The binder covered a largely polar surface of strands and loops, dotted with charged and hydrophobic side chains, on the disease resistance R13L4/SHOC-2-like LRR domain-containing protein from Percomorphaceae. It was a 65-residue minibinder, and each mutant was made from and compared with the best design so far, termed the template. All structures were computed, so every effect on binding is a prediction rather than a measurement.

Target sequence, possibly a single domain: MGKKTKAAEGKTITSKAAQNCVELTPEGKRRLNLSFKELAVVPKCIQKLCVMDELDLSRNRIRTVPDFIDSFISICALDLHSNYLEQLPGAIGRLRNLLVLNLCNNRLTSLPSELGLLKNLHTLNLCINQLDALPSSFGALKELCHVSLSDNRFARFPGCLSRLDKLQEVNMAGNPVLAKEAAGHESLVMTERFYMVKESVLCGVCLNKCQAERREMEQ

Starting binder sequence: MKLTKQEVQDLFFEAERMAIEGYEENGEPFDKETIKKYLKKLMKKYGFDIKDYKEEIKKLINFDF

Predicted structure:
Amino acid sequence: MGKKTKAAEGKTITSKAAQNCVELTPEGKRRLNLSFKELAVVPKCIQKLCVMDELDLSRNRIRTVPDFIDSFISICALDLHSNYLEQLPGAIGRLRNLLVLNLCNNRLTSLPSELGLLKNLHTLNLCINQLDALPSSFGALKELCHVSLSDNRFARFPGCLSRLDKLQEVNMAGNPVLAKEAAGHESLVMTERFYMVKESVLCGVCLNKCQAERREMEQ
Amino acid sequence: MKLTKQEVQDLFFEAERMAIEGYEENGEPFDKETIKKYLKKLMKKYGFDIKDYKEEIKKLINFDF
Repeated sequence: MGKKTKAAEGKTITSKAAQNCVELTPEGKRRLNLSFKELAVVPKCIQKLCVMDELDLSRNRIRTVPDFIDSFISICALDLHSNYLEQLPGAIGRLRNLLVLNLCNNRLTSLPSELGLLKNLHTLNLCINQLDALPSSFGALKELCHVSLSDNRFARFPGCLSRLDKLQEVNMAGNPVLAKEAAGHESLVMTERFYMVKESVLCGVCLNKCQAERREMEQ
Repeated sequence: MKLTKQEVQDLFFEAERMAIEGYEENGEPFDKETIKKYLKKLMKKYGFDIKDYKEEIKKLINFDF
């Protein structure tokens, strides 16, 4: 291949360099910040740094998440956004303390059913992927409040989310479900439950109407 | 009219996608400044000023989405 795939030819990192990426957040959380490191793989050496509250692997060139991700049993936030992930291992479902999982801007076509085991999950970002369905096990994510599914391939609203009473926000912008079925009406904009639409697809009159009509859906 | 937190997040990740494409196709740097450049363009295109969202953007760049 004449063009090297720059996203596939990332770097690795030493154990010492990884230790220097441990930060304290303003809230006193221990974060392992490996974002912007051009990593091609999740470095095996970080397994020794598994006592962490947050793991940031965003903005790298990672194609697979290894099973040892389950060593990070204490994390409440995992950021894998802007990588080249095509799938996730079921091992990610063992991260039972997760509150926030960011998988935006990857190449995901499916998700493992084990994500339904993340019973504390509050925020799930899946925007800019190639998903057309969610596992039915997502009906068990009873703490889920915020979901972004924008810019995916959903032809229908995923029914497993309809049973989640704590959902406040589901973003479905940029999926075929609205362009094909709505017939020119984009009523799901700016609602706290179902839809956040980029400004370019919304008229001002429709926005005002959508906000007024969505109060019933909040009950 | 002000963008919600989620809308800022969506625009931010769109800007990141543009930065990744610029890196892969044209050899542009993939860094925080390039992402901000594209985000500024996107926000201006839709009638919003990036300066009004400094704290939200700082959180997104630093893993506090």

## Mutant 1: F13Y

F13Y added a hydroxyl to an aromatic ring in the binder's first helix. The starting design could not be placed reliably on the target, so F13 had no assignable partners. Predicted affinity stayed about the same. The mutant's placement was also uncertain, and the template was retained.

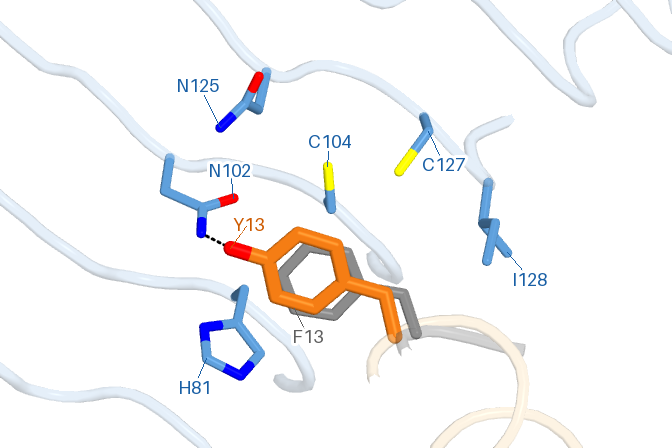
F13Y, with the old side chain in gray, the new one in orange and target residues, including H81, N102, C104 and C127, in blue. Only one of the repeated predictions is pictured each time, with dashes for its possible hydrogen bonds; some don't hold up in repeat predictions, and the text doesn't count them.

## Mutant 2: F12W+R17G+F30E+N62W

F12W and R17G lay in the first helix, and F30E and N62W in loops; none of the original residues had defined contacts. Predicted affinity fell, and the changes were dropped. With neither design settling into a clear binding mode, contacts could not explain the decline.

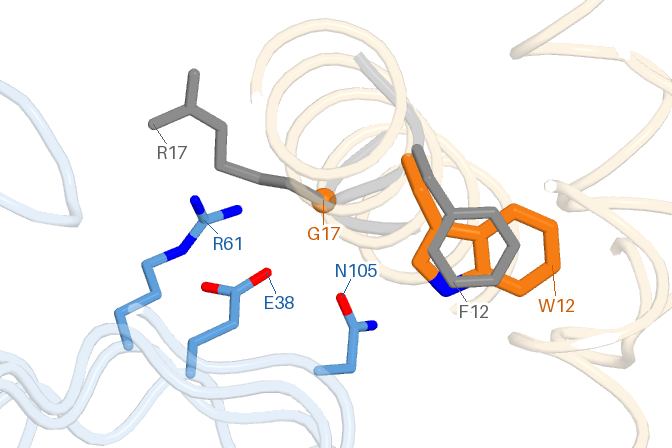
R17G and F12W, with the old binder laid onto the new pose, beside target E38, R61 and N105.

## Mutant 3: E14K

E14K reversed the charge of a first-helix glutamate that had no identifiable partner. Predicted affinity rose sharply, making this mutant the template. The binder now adopted a defined position, with K14 forming a salt bridge to target D151. Replacing a probable repulsion between acids with an attraction may have anchored the helix.

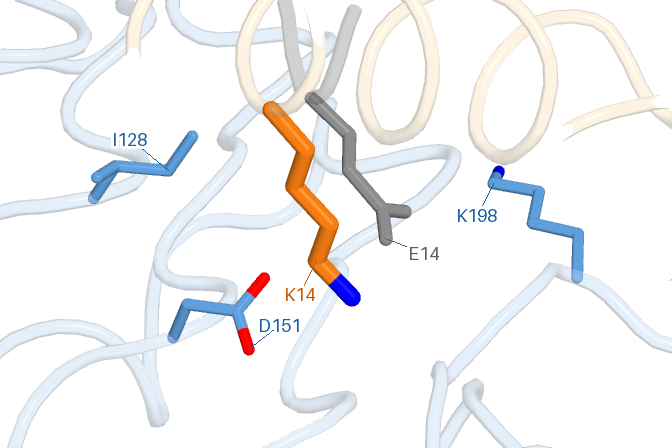
E14K with target I128, D151 and K198.

## Mutant 4: K14E+E16G+E24K+F63Y

These changes affected the first helix and the C-terminal loop. In the template, K14 paired with target D151, while E16 formed a salt bridge to target R59 and hydrogen bonds to H81 and S82. Binder E24 hydrogen-bonded to target Y84, and binder F63 rested on target F36 and R59.

A large fall in predicted affinity followed, and the set was discarded. The binder no longer had a reliable placement. Reverting position 14 could have sufficed, although the other changes may have contributed.

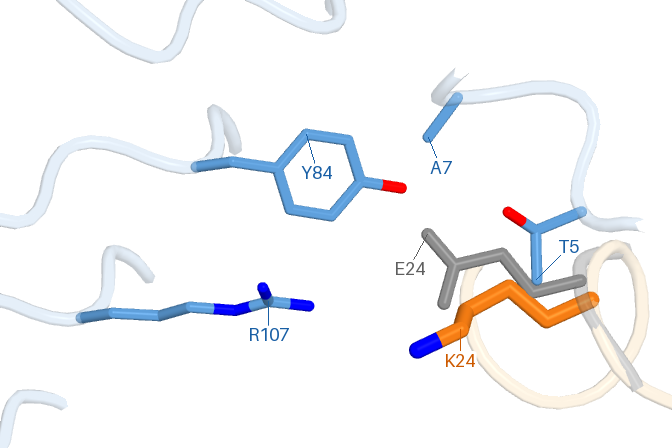
E24K, with the mutant laid onto the earlier design's pose, beside target T5, A7, Y84 and R107.

## Mutant 5: E16M

E16M put a nonpolar side chain in place of the glutamate that engaged target R59, H81 and S82. Predicted affinity fell steeply, so E16 stayed. No dependable binding mode remained, probably because methionine, although similar in length, cannot reproduce a carboxylate's charge pairing and strong hydrogen bonds.

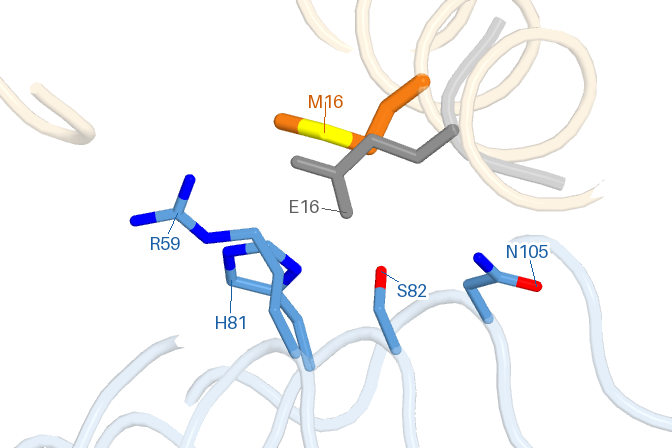
E16M with target R59, H81, S82 and N105.

## Mutant 6: K14I

K14I exchanged the lysine paired with target D151 for a branched hydrophobic residue. The result was a large fall in predicted affinity, and lysine was kept. The binder's position again became uncertain, suggesting that the benefit of E14K had required the positive charge as well as removal of the acid.

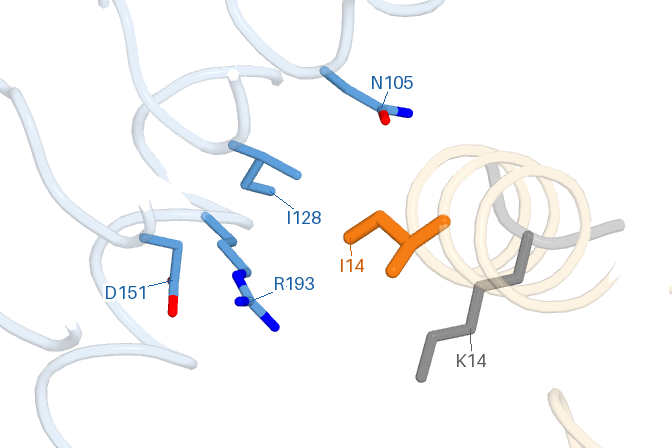
K14I near target N105, I128, D151 and R193.

## Mutant 7: E7F

Early in the first helix, E7F replaced a glutamate that lay against target R193 and formed a salt bridge with it. Predicted affinity fell, leaving the template in place. F7 only grazed target N171, and the binder shifted. Its K14 gained packing against target I128, but its Q6, Y23 and K32 lost packing against target E169, R61 and F36, respectively. The ring apparently offered little in exchange for the glutamate's interactions.

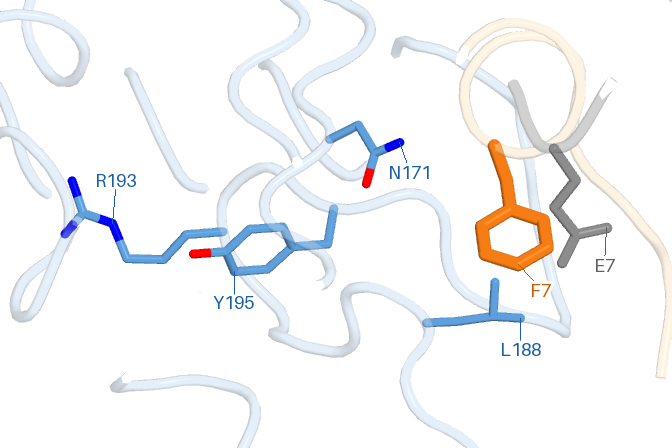
E7F with target N171, L188, R193 and Y195.

## Mutant 8: Y23L

Y23L shortened a residue late in the first helix that both packed against and hydrogen-bonded to target R61. The change was rejected because predicted affinity fell. L23 scarcely reached that arginine, suggesting that leucine was too short to maintain useful packing. New contacts from binder D10 to target C127, and from the binder's L60 backbone to target R59, evidently did not compensate.

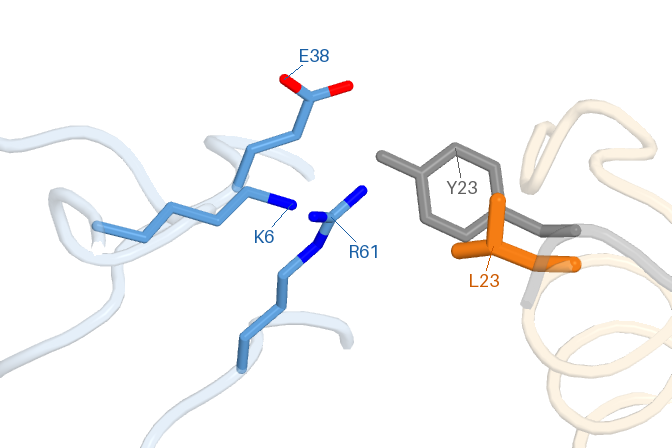
Y23L beside target K6, E38 and R61.

## Mutant 9: E16D

E16D removed a methylene from the acid contacting target R59, H81 and S82. Predicted affinity was essentially unchanged, and the template kept glutamate. D16 preserved the interactions with R59 and S82 but lost the bond to H81. The binder shifted, with its Y23 leaving target R61 for F36. Set against E16M, this suggested that charge mattered more than length at position 16.

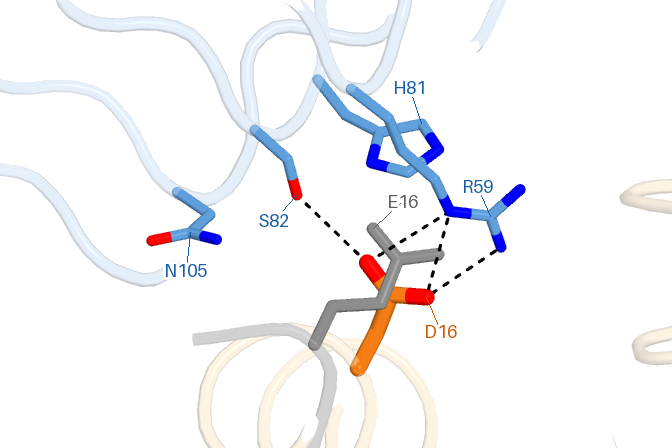
E16D with target R59, H81, S82 and N105.

## Mutant 10: F13R

F13R introduced a positive charge where the binder's ring had rested on target H81, C104 and C127. Predicted affinity fell markedly, and arginine was not adopted. In a shifted pose, R13 still touched H81 and made a backbone hydrogen bond to target N105, but it left the cysteines and lay near target R59. Binder D10 also lost its hydrogen bond to target S150. Lost aromatic packing and repulsion between the arginines were the likely causes.

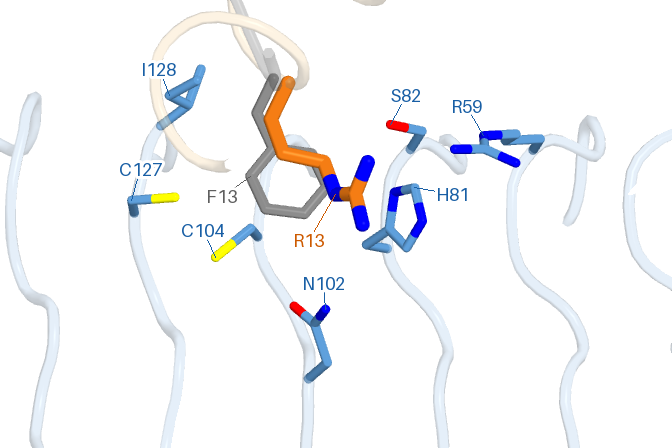
F13R among target residues including R59, H81, C104 and C127.

## Mutant 11: K14F

K14F substituted an aromatic ring for the salt-bridge partner of target D151. This brought a steep fall in predicted affinity, and the template stood. The binder could not be positioned with confidence. Glutamate, isoleucine and phenylalanine had now all behaved this way at position 14, consistent with a need for positive charge.

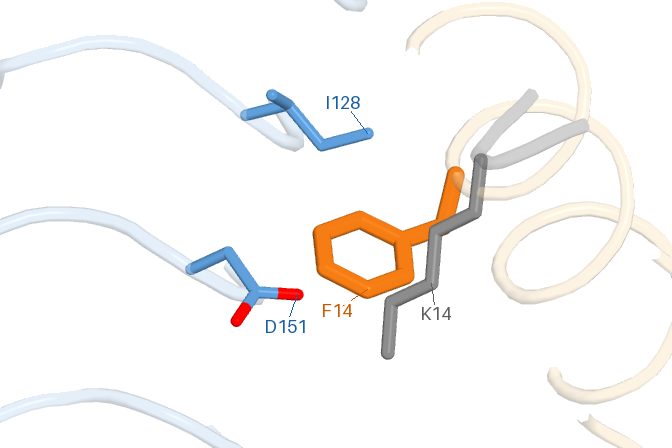
K14F beside target I128 and D151.

## Mutant 12: I20Q

I20Q placed an amide in the first helix where isoleucine had only brushed target S82, Y84 and N105. Predicted affinity rose, and the mutant became the template, carrying E14K+I20Q. The pose adjusted, and Q20 hydrogen-bonded to target N105 and the backbone of S82. Glutamine probably suited this polar patch because it could reach and satisfy groups that a hydrocarbon could not.

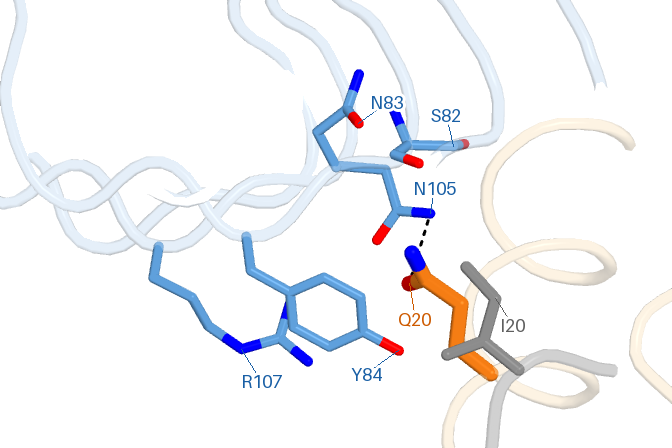
I20Q with target S82, N83, Y84, N105 and R107.

## Mutant 13: E24Y

E24Y replaced a first-helix glutamate that packed against and hydrogen-bonded to target Y84 and, in this template, also paired with target R107. Predicted affinity held roughly level, so the change was not carried forward. Y24 lay against target A7 instead, and a shift brought binder Q20 against target Y84 and binder F63 against target F36. The added packing may have offset the lost polar interactions.

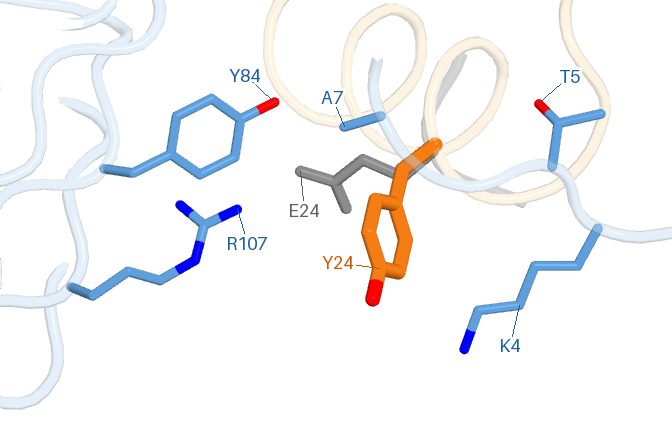
E24Y near target residues including A7, Y84 and R107.

## Mutant 14: F13Y+Q20S+D31W+D64L

This mutant combined changes in the first helix and the loops. Binder F13 had covered target H81, C104 and C127, and binder Q20 had bonded to target S82 and N105. In the binder's loops, D31 had lightly touched target F36, while D64 had no persistent partner.

Predicted affinity fell sharply, and none of the changes was kept. Y13 gained a hydrogen bond to target N102 but left C127, L64 packed against target F36 and R59, and S20 and W31 made no lasting contact. The binder moved, engaging target E169 through its T4 while losing the hydrogen bonds from its E16 to target H81 and S82 and from its Y23 to target R61. Serine was plausibly too short to replace glutamine, but its effect was not isolated.

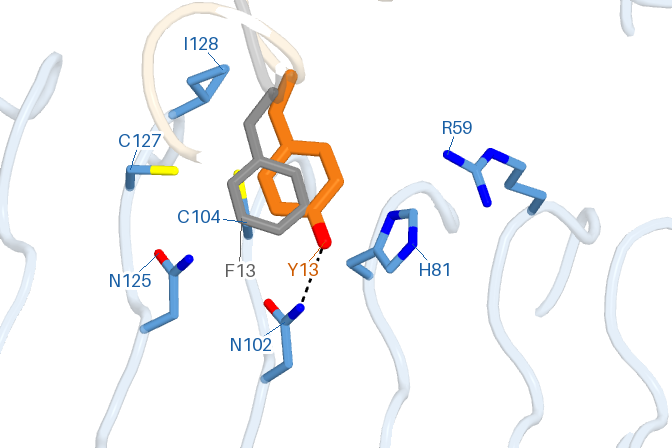
F13Y with target residues including H81, N102, C104 and C127.

## Mutant 15: Q9E+F13Y+Y23M+N26D

All four changes lay in the first helix. Q9 and N26 had no stable target contacts, F13 sat on target H81, C104 and C127, and binder Y23 packed against and hydrogen-bonded to target R61.

With this combination predicted affinity rose, and all four entered the template. Y13 preserved the ring's packing and added a hydrogen bond to target N102. M23 lay against target R61 without a hydrogen bond, while E9 and D26 remained unengaged. The pose shifted, bringing binder E7 onto target F194 and binder I61 onto target F36 and R59. The hydroxyl and the new packing may have helped, but no single change could be credited, and F13Y alone had made little difference to the starting design.

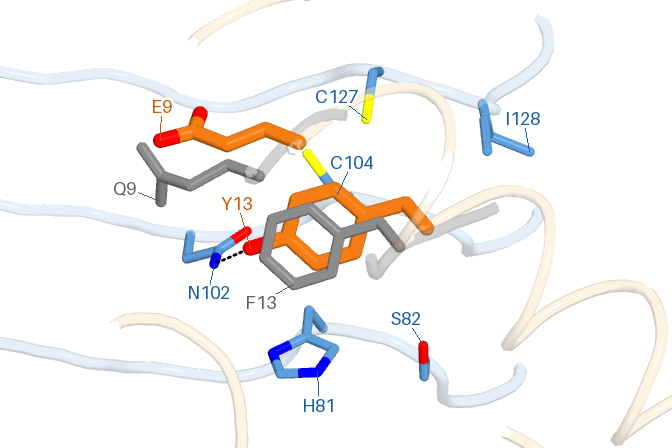
F13Y and Q9E with target residues including H81, N102, C104 and C127.

## Mutant 16: R17F

R17F replaced a first-helix arginine that lay along target N105 and hydrogen-bonded to it and to the backbone of N106. Predicted affinity fell, and arginine was retained. F17 packed against target N105 and I128 but made no hydrogen bonds, suggesting that nonpolar contact was a poor substitute for the guanidinium group's donors.

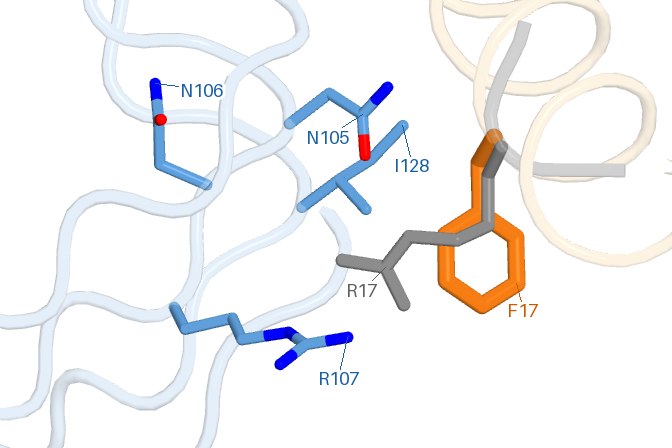
R17F with target N105, N106, R107 and I128.

## The resulting design

Mutant 15 was the best design overall. It carried Q9E+F13Y+E14K+I20Q+Y23M+N26D, had a confidently modelled interface and far exceeded the starting design in predicted affinity.

Final binder sequence: MKLTKQEVEDLFYKAERMAQEGMEEDGEPFDKETIKKYLKKLMKKYGFDIKDYKEEIKKLINFDF

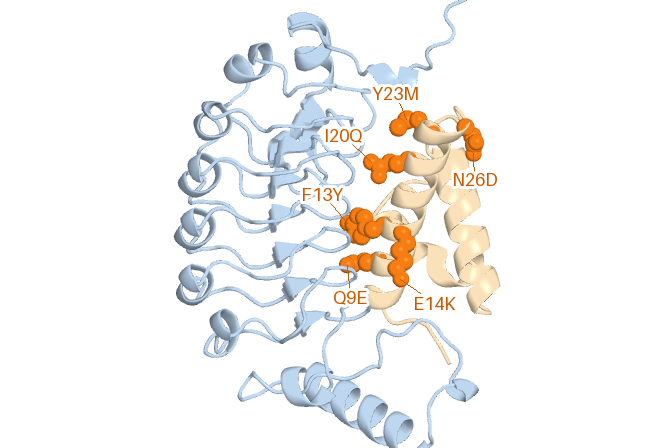
The whole final complex, with the target in pale blue, the binder in pale orange and side chains that differ from the start as orange spheres.

The predictions favored a first helix that matched the target's charges around a central aromatic contact. The clearest preferences were lysine at binder position 14, opposite target D151; an acid at 16, opposite target R59; and a ring at 13, over target H81, C104 and C127, where tyrosine could also reach N102. Long hydrogen-bonding side chains, arginine at 17 and glutamine at 20, suited target N105 and the nearby backbone.

Toward the helix ends, the models preferred glutamate to phenylalanine at 7, although its final contacts were with target F194 and M196 rather than R193. Tyrosine or methionine at 23 reached target R61, and position 24 tolerated glutamate or tyrosine. Binder F30, K32, I35 and I61 added packing around target F36, but were not tested individually. The predictions argued against hydrophobic replacements at 7, 14, 16 and 17, leucine at 23, and like charges facing target D151 or R59.